Student: The target is a SufE family protein from Ferrovibrio: MSEADIRAVQDEIIEDFGTFDDWMDRYRFLIDLGRGLPPYPDELRTDDWRVKGCINRAWLHGEARDGRVYYQASSESEIVAGLIALLLKVYSGRTPQEIVDTPPEFLQKIGVWENITSNRINGLNGMIALIQAVAKAELKAA

The starting nanobody is: DVQLQESGGGLVQAGGSLRLSCAASGSFDDHTVVGWWRQAPGKEREFVARILTGSDTYLADSVKGRFTISIDSAENTLALQMNRLKPEDTAVYYCFALGLEKYWGQGTQVTVSS

This is the structural model for those sequences.
């Protein structure tokens, strides 16, 4: 009927991850999700859209259409690519205000910050920062 | 875009056995996680069992030792073998497939009489 609330999508992700007993199974799930990301456009592999502060190359592009922000992203890290797939499920297609108002609390609740390497943390934080920056810029331009 | 259909539910006496099956319109190998949840009247949905494709099975503590989950690749069906059934196993059992999207079956009723 209606598109699920941005917080409800996060709650669903938390429930899904609750069915995994350990982090090895969660890693395998994330890797498979990341393999399902649509190809990132080569013409958007530019410094403007490059995630900073991590060894692995990663990009995120966002654009506003009809009052909503849509994202495309990629990462050389398989784990980060899976986390990106989840971030896009939460944030892509939302209004800029919804995005700015809603931190990705699900990441803490499924244990991401305690269970990935520091380089992956840097990449993930960079992705989150870009997602927020695009939404904030859209609010200012309105 | 996956359609899931459960079968094999019914009425059984405590201590008995049932085997549930779930047929999918696509291959189960196309999904990262497949498994079963159940819901008793007036209660929240409860996880039962799952398979990660290419990995070990995992069962909820309440059914360990009594239930077994498997995939029959030749028949492209997911099965839940339920042994030593108890009245508290009474519920509607739902097949699910999980990847980036989550798909549910229609549910099949299992009733365990004392």

Tutor: Every structure and outcome here reflects a model's prediction of the interface, not a laboratory measurement.

Student: Numbering sequentially along each chain, the first trial changes binder Leu52 to Met and Asp56 to Asn, both in CDR2. What happens?

Tutor: Predicted binding is stronger, so this becomes the parent sequence. Leu52 lies against target Phe20 and Asp25, while Met52 also reaches Arg28 and Phe29. Binder Ser55 switches its hydrogen bond from target Arg28 to Asp25. Position 56 makes no lasting contact, but removing its charge near an acidic surface could matter, so neither edit gets sole credit.

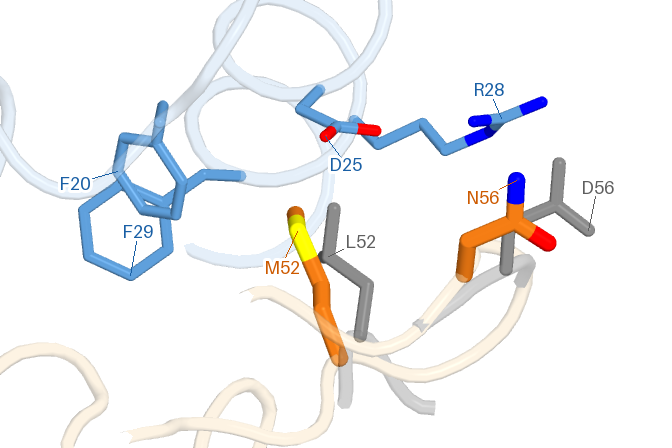
Leu52 to Met and Asp56 to Asn, with old side chains gray, new ones orange, and target Phe20, Asp25, Arg28 and Phe29 blue. Here and below, any dashes link polar atoms that lie close in one sampled model; the discussion ignores those that don't recur across predictions.

Student: What about Tyr58 to Asp, also in CDR2?

Tutor: Predicted affinity is far lower. Tyr58 rests on target Thr19 and Asp21, whereas the variant cannot be placed reliably. Trading the ring for a negative charge probably costs packing and repels Asp21.

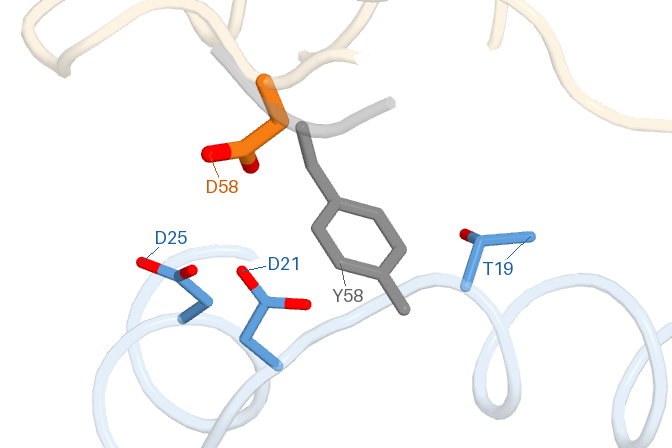
Tyr58 to Asp, with target Thr19, Asp21 and Asp25.

Student: And Thr32 to Leu in CDR1, with Gly99 to Glu in CDR3?

Tutor: Predicted binding is essentially unchanged, and the parent sequence stays. Leucine touches target Phe29 and Asp32 as threonine does. Gly99 only grazes the target, while Glu99 brings a like charge near target Asp32, with no evident net penalty for the pair.

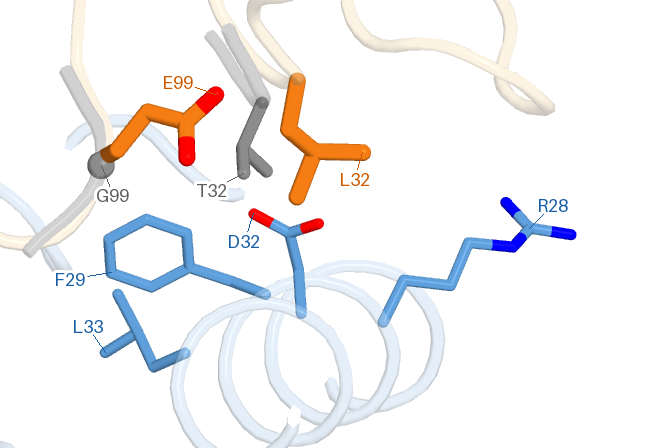
Thr32 to Leu and Gly99 to Glu, with target Arg28, Phe29, Asp32 and Leu33.

Student: How does Met52 to Ile fare?

Tutor: It is predicted to impair binding. Isoleucine keeps contact with target Phe20 and Asp25 but loses Arg28 and Phe29, and binder Thr32 loses its packing too. A shorter, branched side chain seems unable to span this patch.

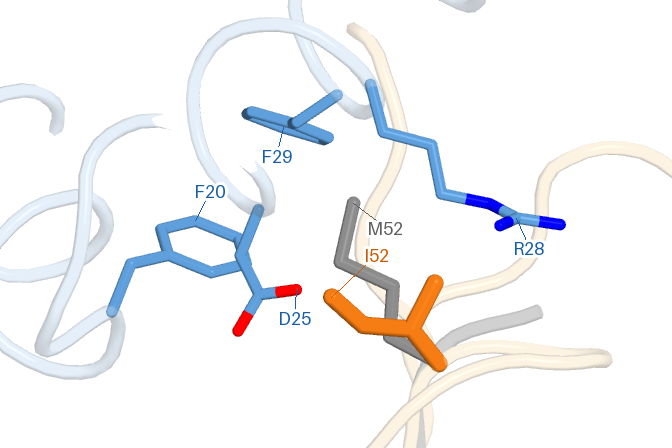
Met52 to Ile, with target Phe20, Asp25, Arg28 and Phe29.

Student: What about Met52 to Leu, with Leu100 to Phe in CDR3?

Tutor: Predicted binding is weaker. Leu52 touches only target Arg28. Phe100 keeps the backbone hydrogen bond to target Lys89 and the contact with Ala85, but packs against Gly36 instead of Lys89. Binder Glu101 also loses its salt bridge to that lysine. Either edit could be responsible.

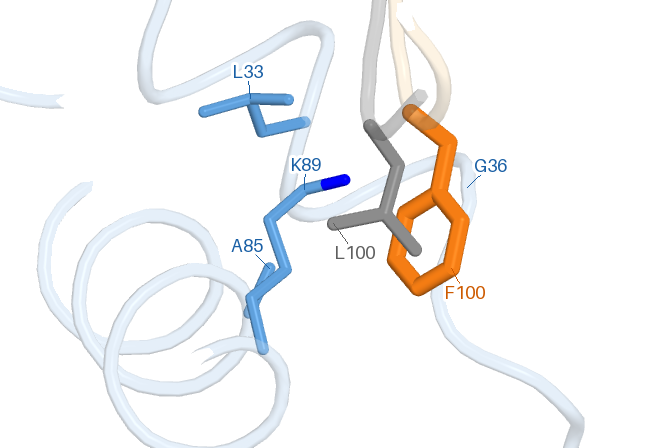
Leu100 to Phe, with target Leu33, Gly36, Ala85 and Lys89.

Student: What comes of Ser55 to Gly in CDR2 and Lys102 to Ile in CDR3?

Tutor: The variant is far less likely to bind, by the model, which finds no dependable arrangement for it. In the parent sequence, Ser55 hydrogen-bonds to target Asp25, and Lys102 forms salt bridges with target Glu12 and Asp16. Neither replacement offers that side-chain chemistry, which plausibly explains the drop.

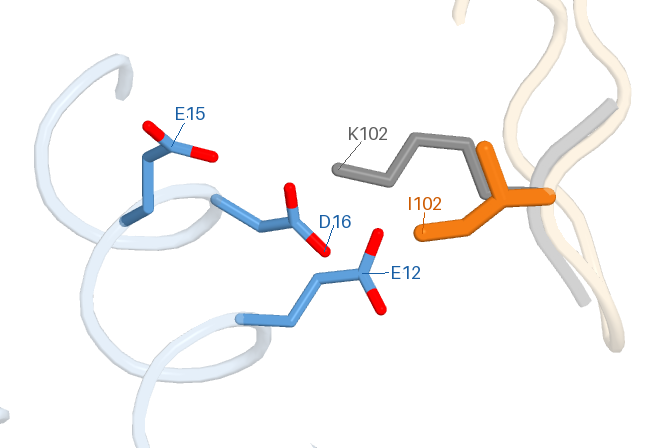
Lys102 to Ile, overlaid on the parent sequence's pose, with target Glu12, Glu15 and Asp16.

Student: And Gly99 to Arg with Glu101 to Met, both in CDR3?

Tutor: Predicted affinity is lower. Arg99 gains a salt bridge to target Asp32 and a hydrogen bond to its backbone. However, Met101 merely brushes target Lys89, Glu101's salt-bridge partner, and binder Met52 loses target Arg28 and Phe29. The losses apparently outweigh the gains.

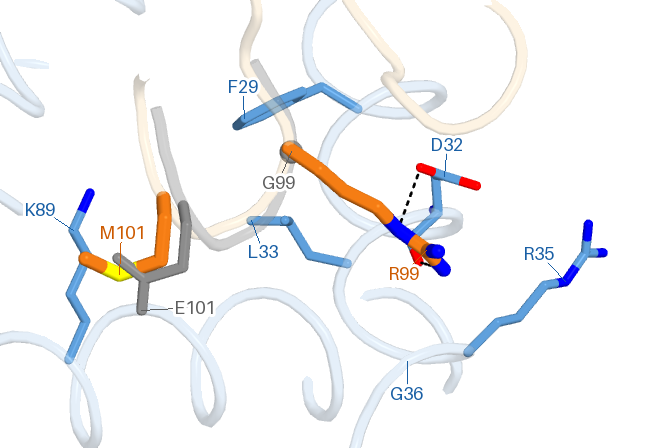
Gly99 to Arg and Glu101 to Met, with target residues including Phe29, Asp32 and Lys89.

Student: What happens with Tyr58 to Phe and Leu100 to Asp?

Tutor: Predicted binding is much weaker, with no trustworthy structure to inspect. Position 58 loses its hydroxyl near target Thr19 and Asp21, while position 100 puts a charge where leucine meets target Ala85 and Lys89. Losing that nonpolar packing may be costly, but this trial cannot separate the edits.

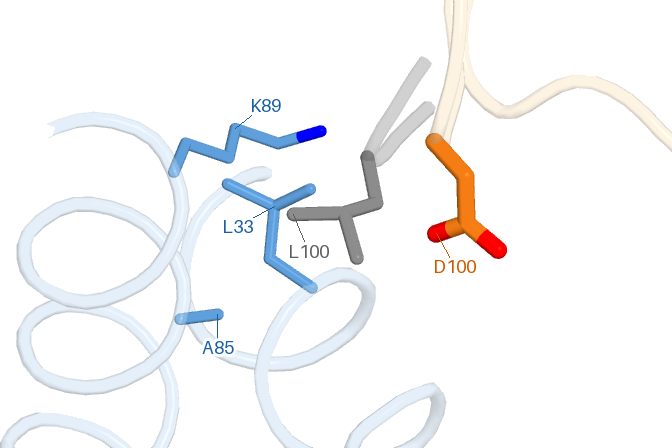
Leu100 to Asp, with target Leu33, Ala85 and Lys89.

Student: How about Asn56 to Ser and Tyr58 to His?

Tutor: Predicted affinity is about the same, so neither is kept. Ser56 gains a hydrogen bond to target Asp25. His58 hydrogen-bonds to target Asp21 but gives up tyrosine's contact with Thr19, so new polar bonds may just offset lost packing.

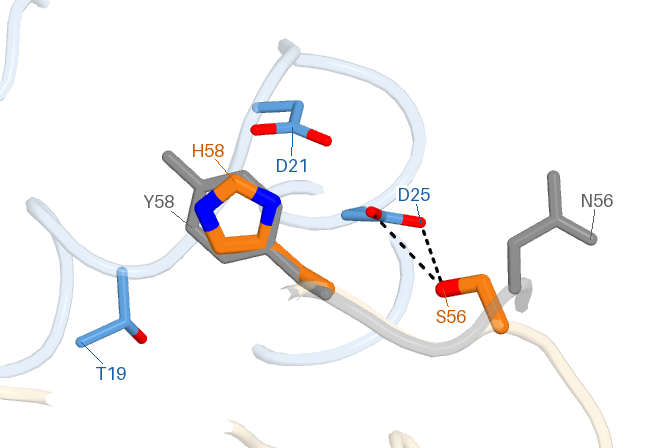
Asn56 to Ser and Tyr58 to His, with target Thr19, Asp21 and Asp25.

Student: What does Leu100 to Lys do?

Tutor: It is predicted to impair binding severely, leaving the binder's placement uncertain. Leucine sits against target Ala85 and Lys89, so lysine would probably bring like charges together. With the aspartate variant, this suggests that the site dislikes either charge.

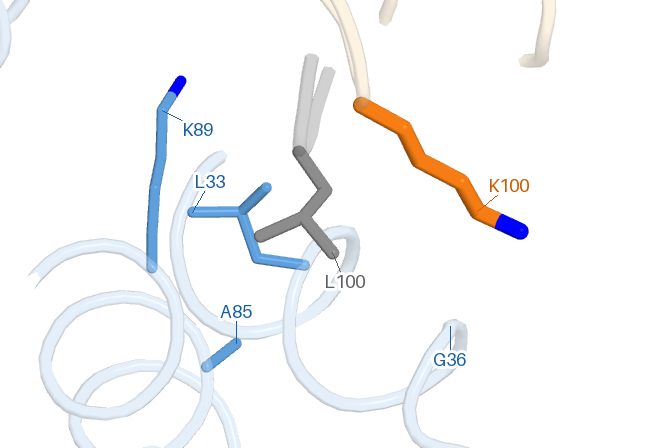
Leu100 to Lys, with target Leu33, Gly36, Ala85 and Lys89.

Student: And Leu98 to Phe, in CDR3?

Tutor: Predicted affinity is much lower. Leu98 fits against target Asp16 and Phe29, and the variant yields no convincing complex. Both side chains are hydrophobic, so the ring's size or shape is the likelier problem.

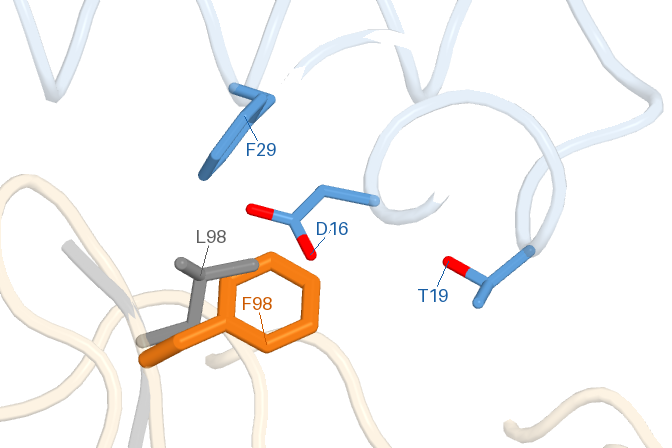
Leu98 to Phe, with target Asp16, Thr19 and Phe29.

Student: What about Thr53 to Arg and Tyr58 to Arg, both in CDR2?

Tutor: The pair is predicted to improve binding and joins the parent sequence. Thr53 hardly reaches target Arg28, whereas Arg53 hydrogen-bonds to its backbone and forms a salt bridge with target Asp32, despite the positive Arg28 and Arg35 nearby. Arg58 keeps the contact with target Thr19, bonds to the backbones of Gly18 and Thr19, and pairs with Asp21's charge. Both arginines plausibly help by complementing acidic residues, though their shares are unknown.

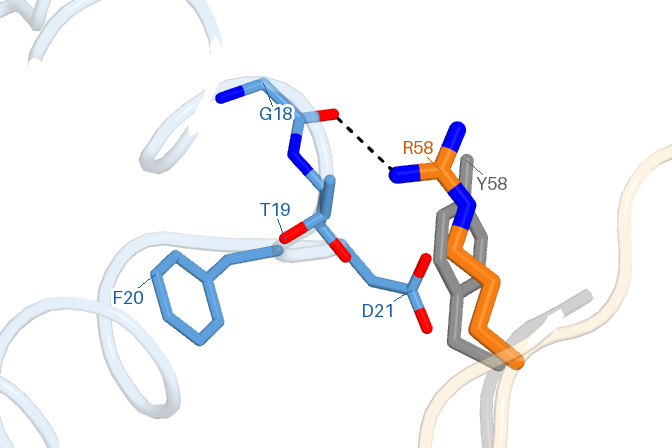
Tyr58 to Arg, with target Gly18, Thr19, Phe20 and Asp21.

Student: How does Met52 to Phe fare?

Tutor: Predicted affinity is higher, and the edit is carried forward. Phenylalanine touches the same target residues, Phe20, Asp25, Arg28 and Phe29, while binder Arg50 loses a salt bridge to Asp25. The contacts alone don't explain the gain, though a ring may fit the two target phenylalanines more snugly.

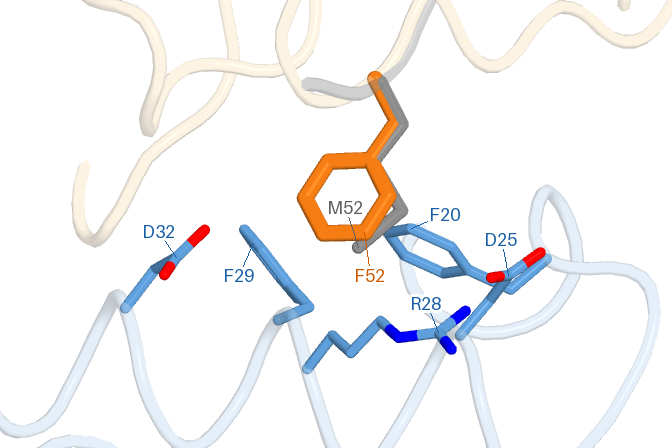
Met52 to Phe, with target Phe20, Asp25, Arg28, Phe29 and Asp32.

Student: And Leu98 to Trp with Lys102 to Arg?

Tutor: Predicted binding is far weaker. Trp98 still touches target Asp16 and Phe29, and Arg102 retains salt bridges to target Glu12, Glu15 and Asp16. Packing is lost between position 102 and target Asp16, and between binder Phe52 and target Asp25. These modest shifts hardly explain the drop, but the earlier Phe98 result makes bulk at 98 a suspect.

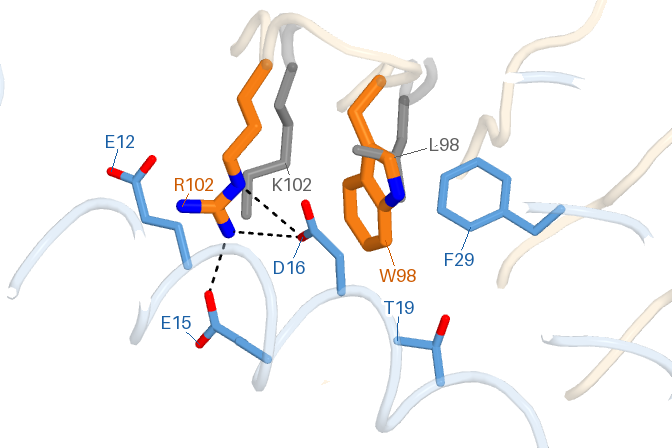
Leu98 to Trp and Lys102 to Arg, with target Glu12, Glu15, Asp16, Thr19 and Phe29.

Student: What comes of His31 to Tyr and Thr32 to Ser, in CDR1?

Tutor: By the model, this variant is more likely to bind, and it becomes the parent sequence. His31 hydrogen-bonds to target Asp32, while Tyr31 makes no stable contact. Ser32 takes over that bond and also lies against target Phe29, where Thr32 is by now disengaged. Binder Lys102 loses its bridge to target Glu12. The loop may sit better, but neither edit is tested alone.

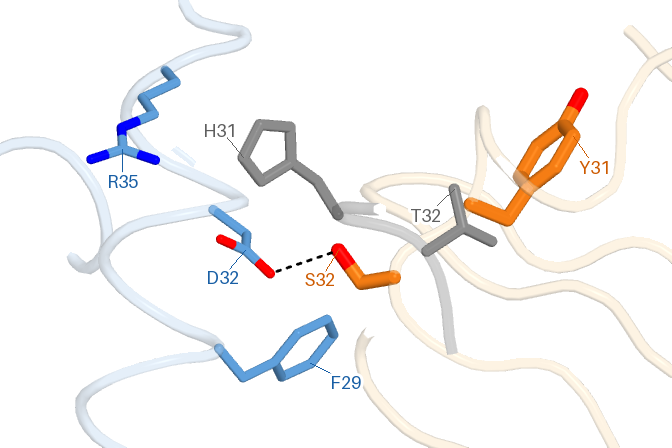
His31 to Tyr and Thr32 to Ser, with target Phe29, Asp32 and Arg35.

Student: What about Arg50 to Ala in CDR2, with Glu101 to Lys?

Tutor: Together they are predicted to impair binding greatly. Arg50 hydrogen-bonds to the backbone of target Thr19, and Glu101 pairs with target Lys89. Neither replacement holds a contact, and Lys101 may repel Lys89. Binder Phe52 also loses target Arg28 and Phe29, suggesting a wider loosening.

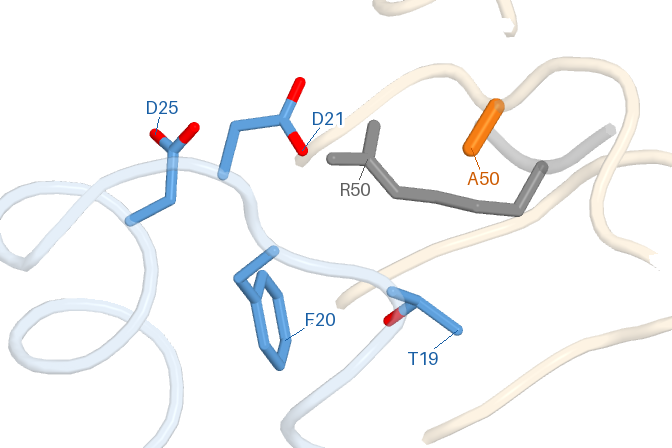
Arg50 to Ala, with target Thr19, Phe20, Asp21 and Asp25.

Student: Which design comes out best overall?

Tutor: The one carrying His31 to Tyr, Thr32 to Ser, Leu52 to Phe, Thr53 to Arg, Asp56 to Asn and Tyr58 to Arg. Its predicted binding is far stronger than the starting nanobody's, and its interface is modelled with confidence.

Its sequence is: DVQLQESGGGLVQAGGSLRLSCAASGSFDDYSVVGWWRQAPGKEREFVARIFRGSNTRLADSVKGRFTISIDSAENTLALQMNRLKPEDTAVYYCFALGLEKYWGQGTQVTVSS

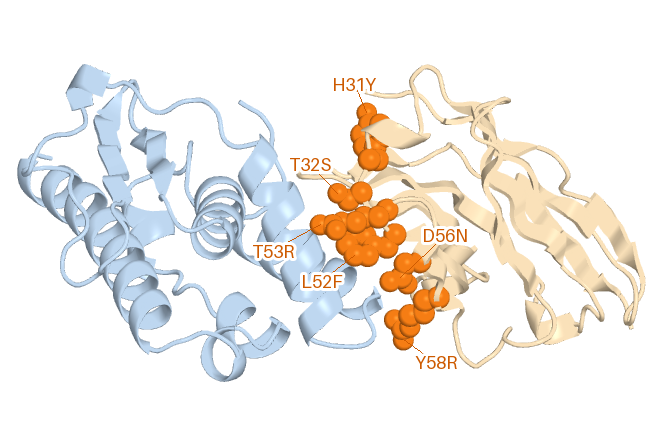
The whole final complex, with the target pale blue, the binder pale orange and side chains that differ from the start as orange spheres.

Student: So what does this target want from a binder?

Tutor: The predictions favor well-fitted hydrophobic side chains surrounded by complementary charges. Against target Phe20 and Phe29, binder position 52 does best with phenylalanine, followed by methionine. Leucine is preferred at 98, against target Asp16 and Phe29, and at 100, against target Leu33, Ala85 and Lys89.

Around these, the favored design pairs binder Arg53 with target Asp32, Arg58 with target Asp21, Lys102 with target Glu15 and Asp16, and Glu101 with target Lys89. Binder Ser32, Arg50 and Asn56 add hydrogen bonds. These polar roles rest largely on paired edits, so they are individually less certain.

The predictions argue against isoleucine at 52, an acid at 58, large rings at 98, charge at 100, and giving up the salt bridges at 101 and 102.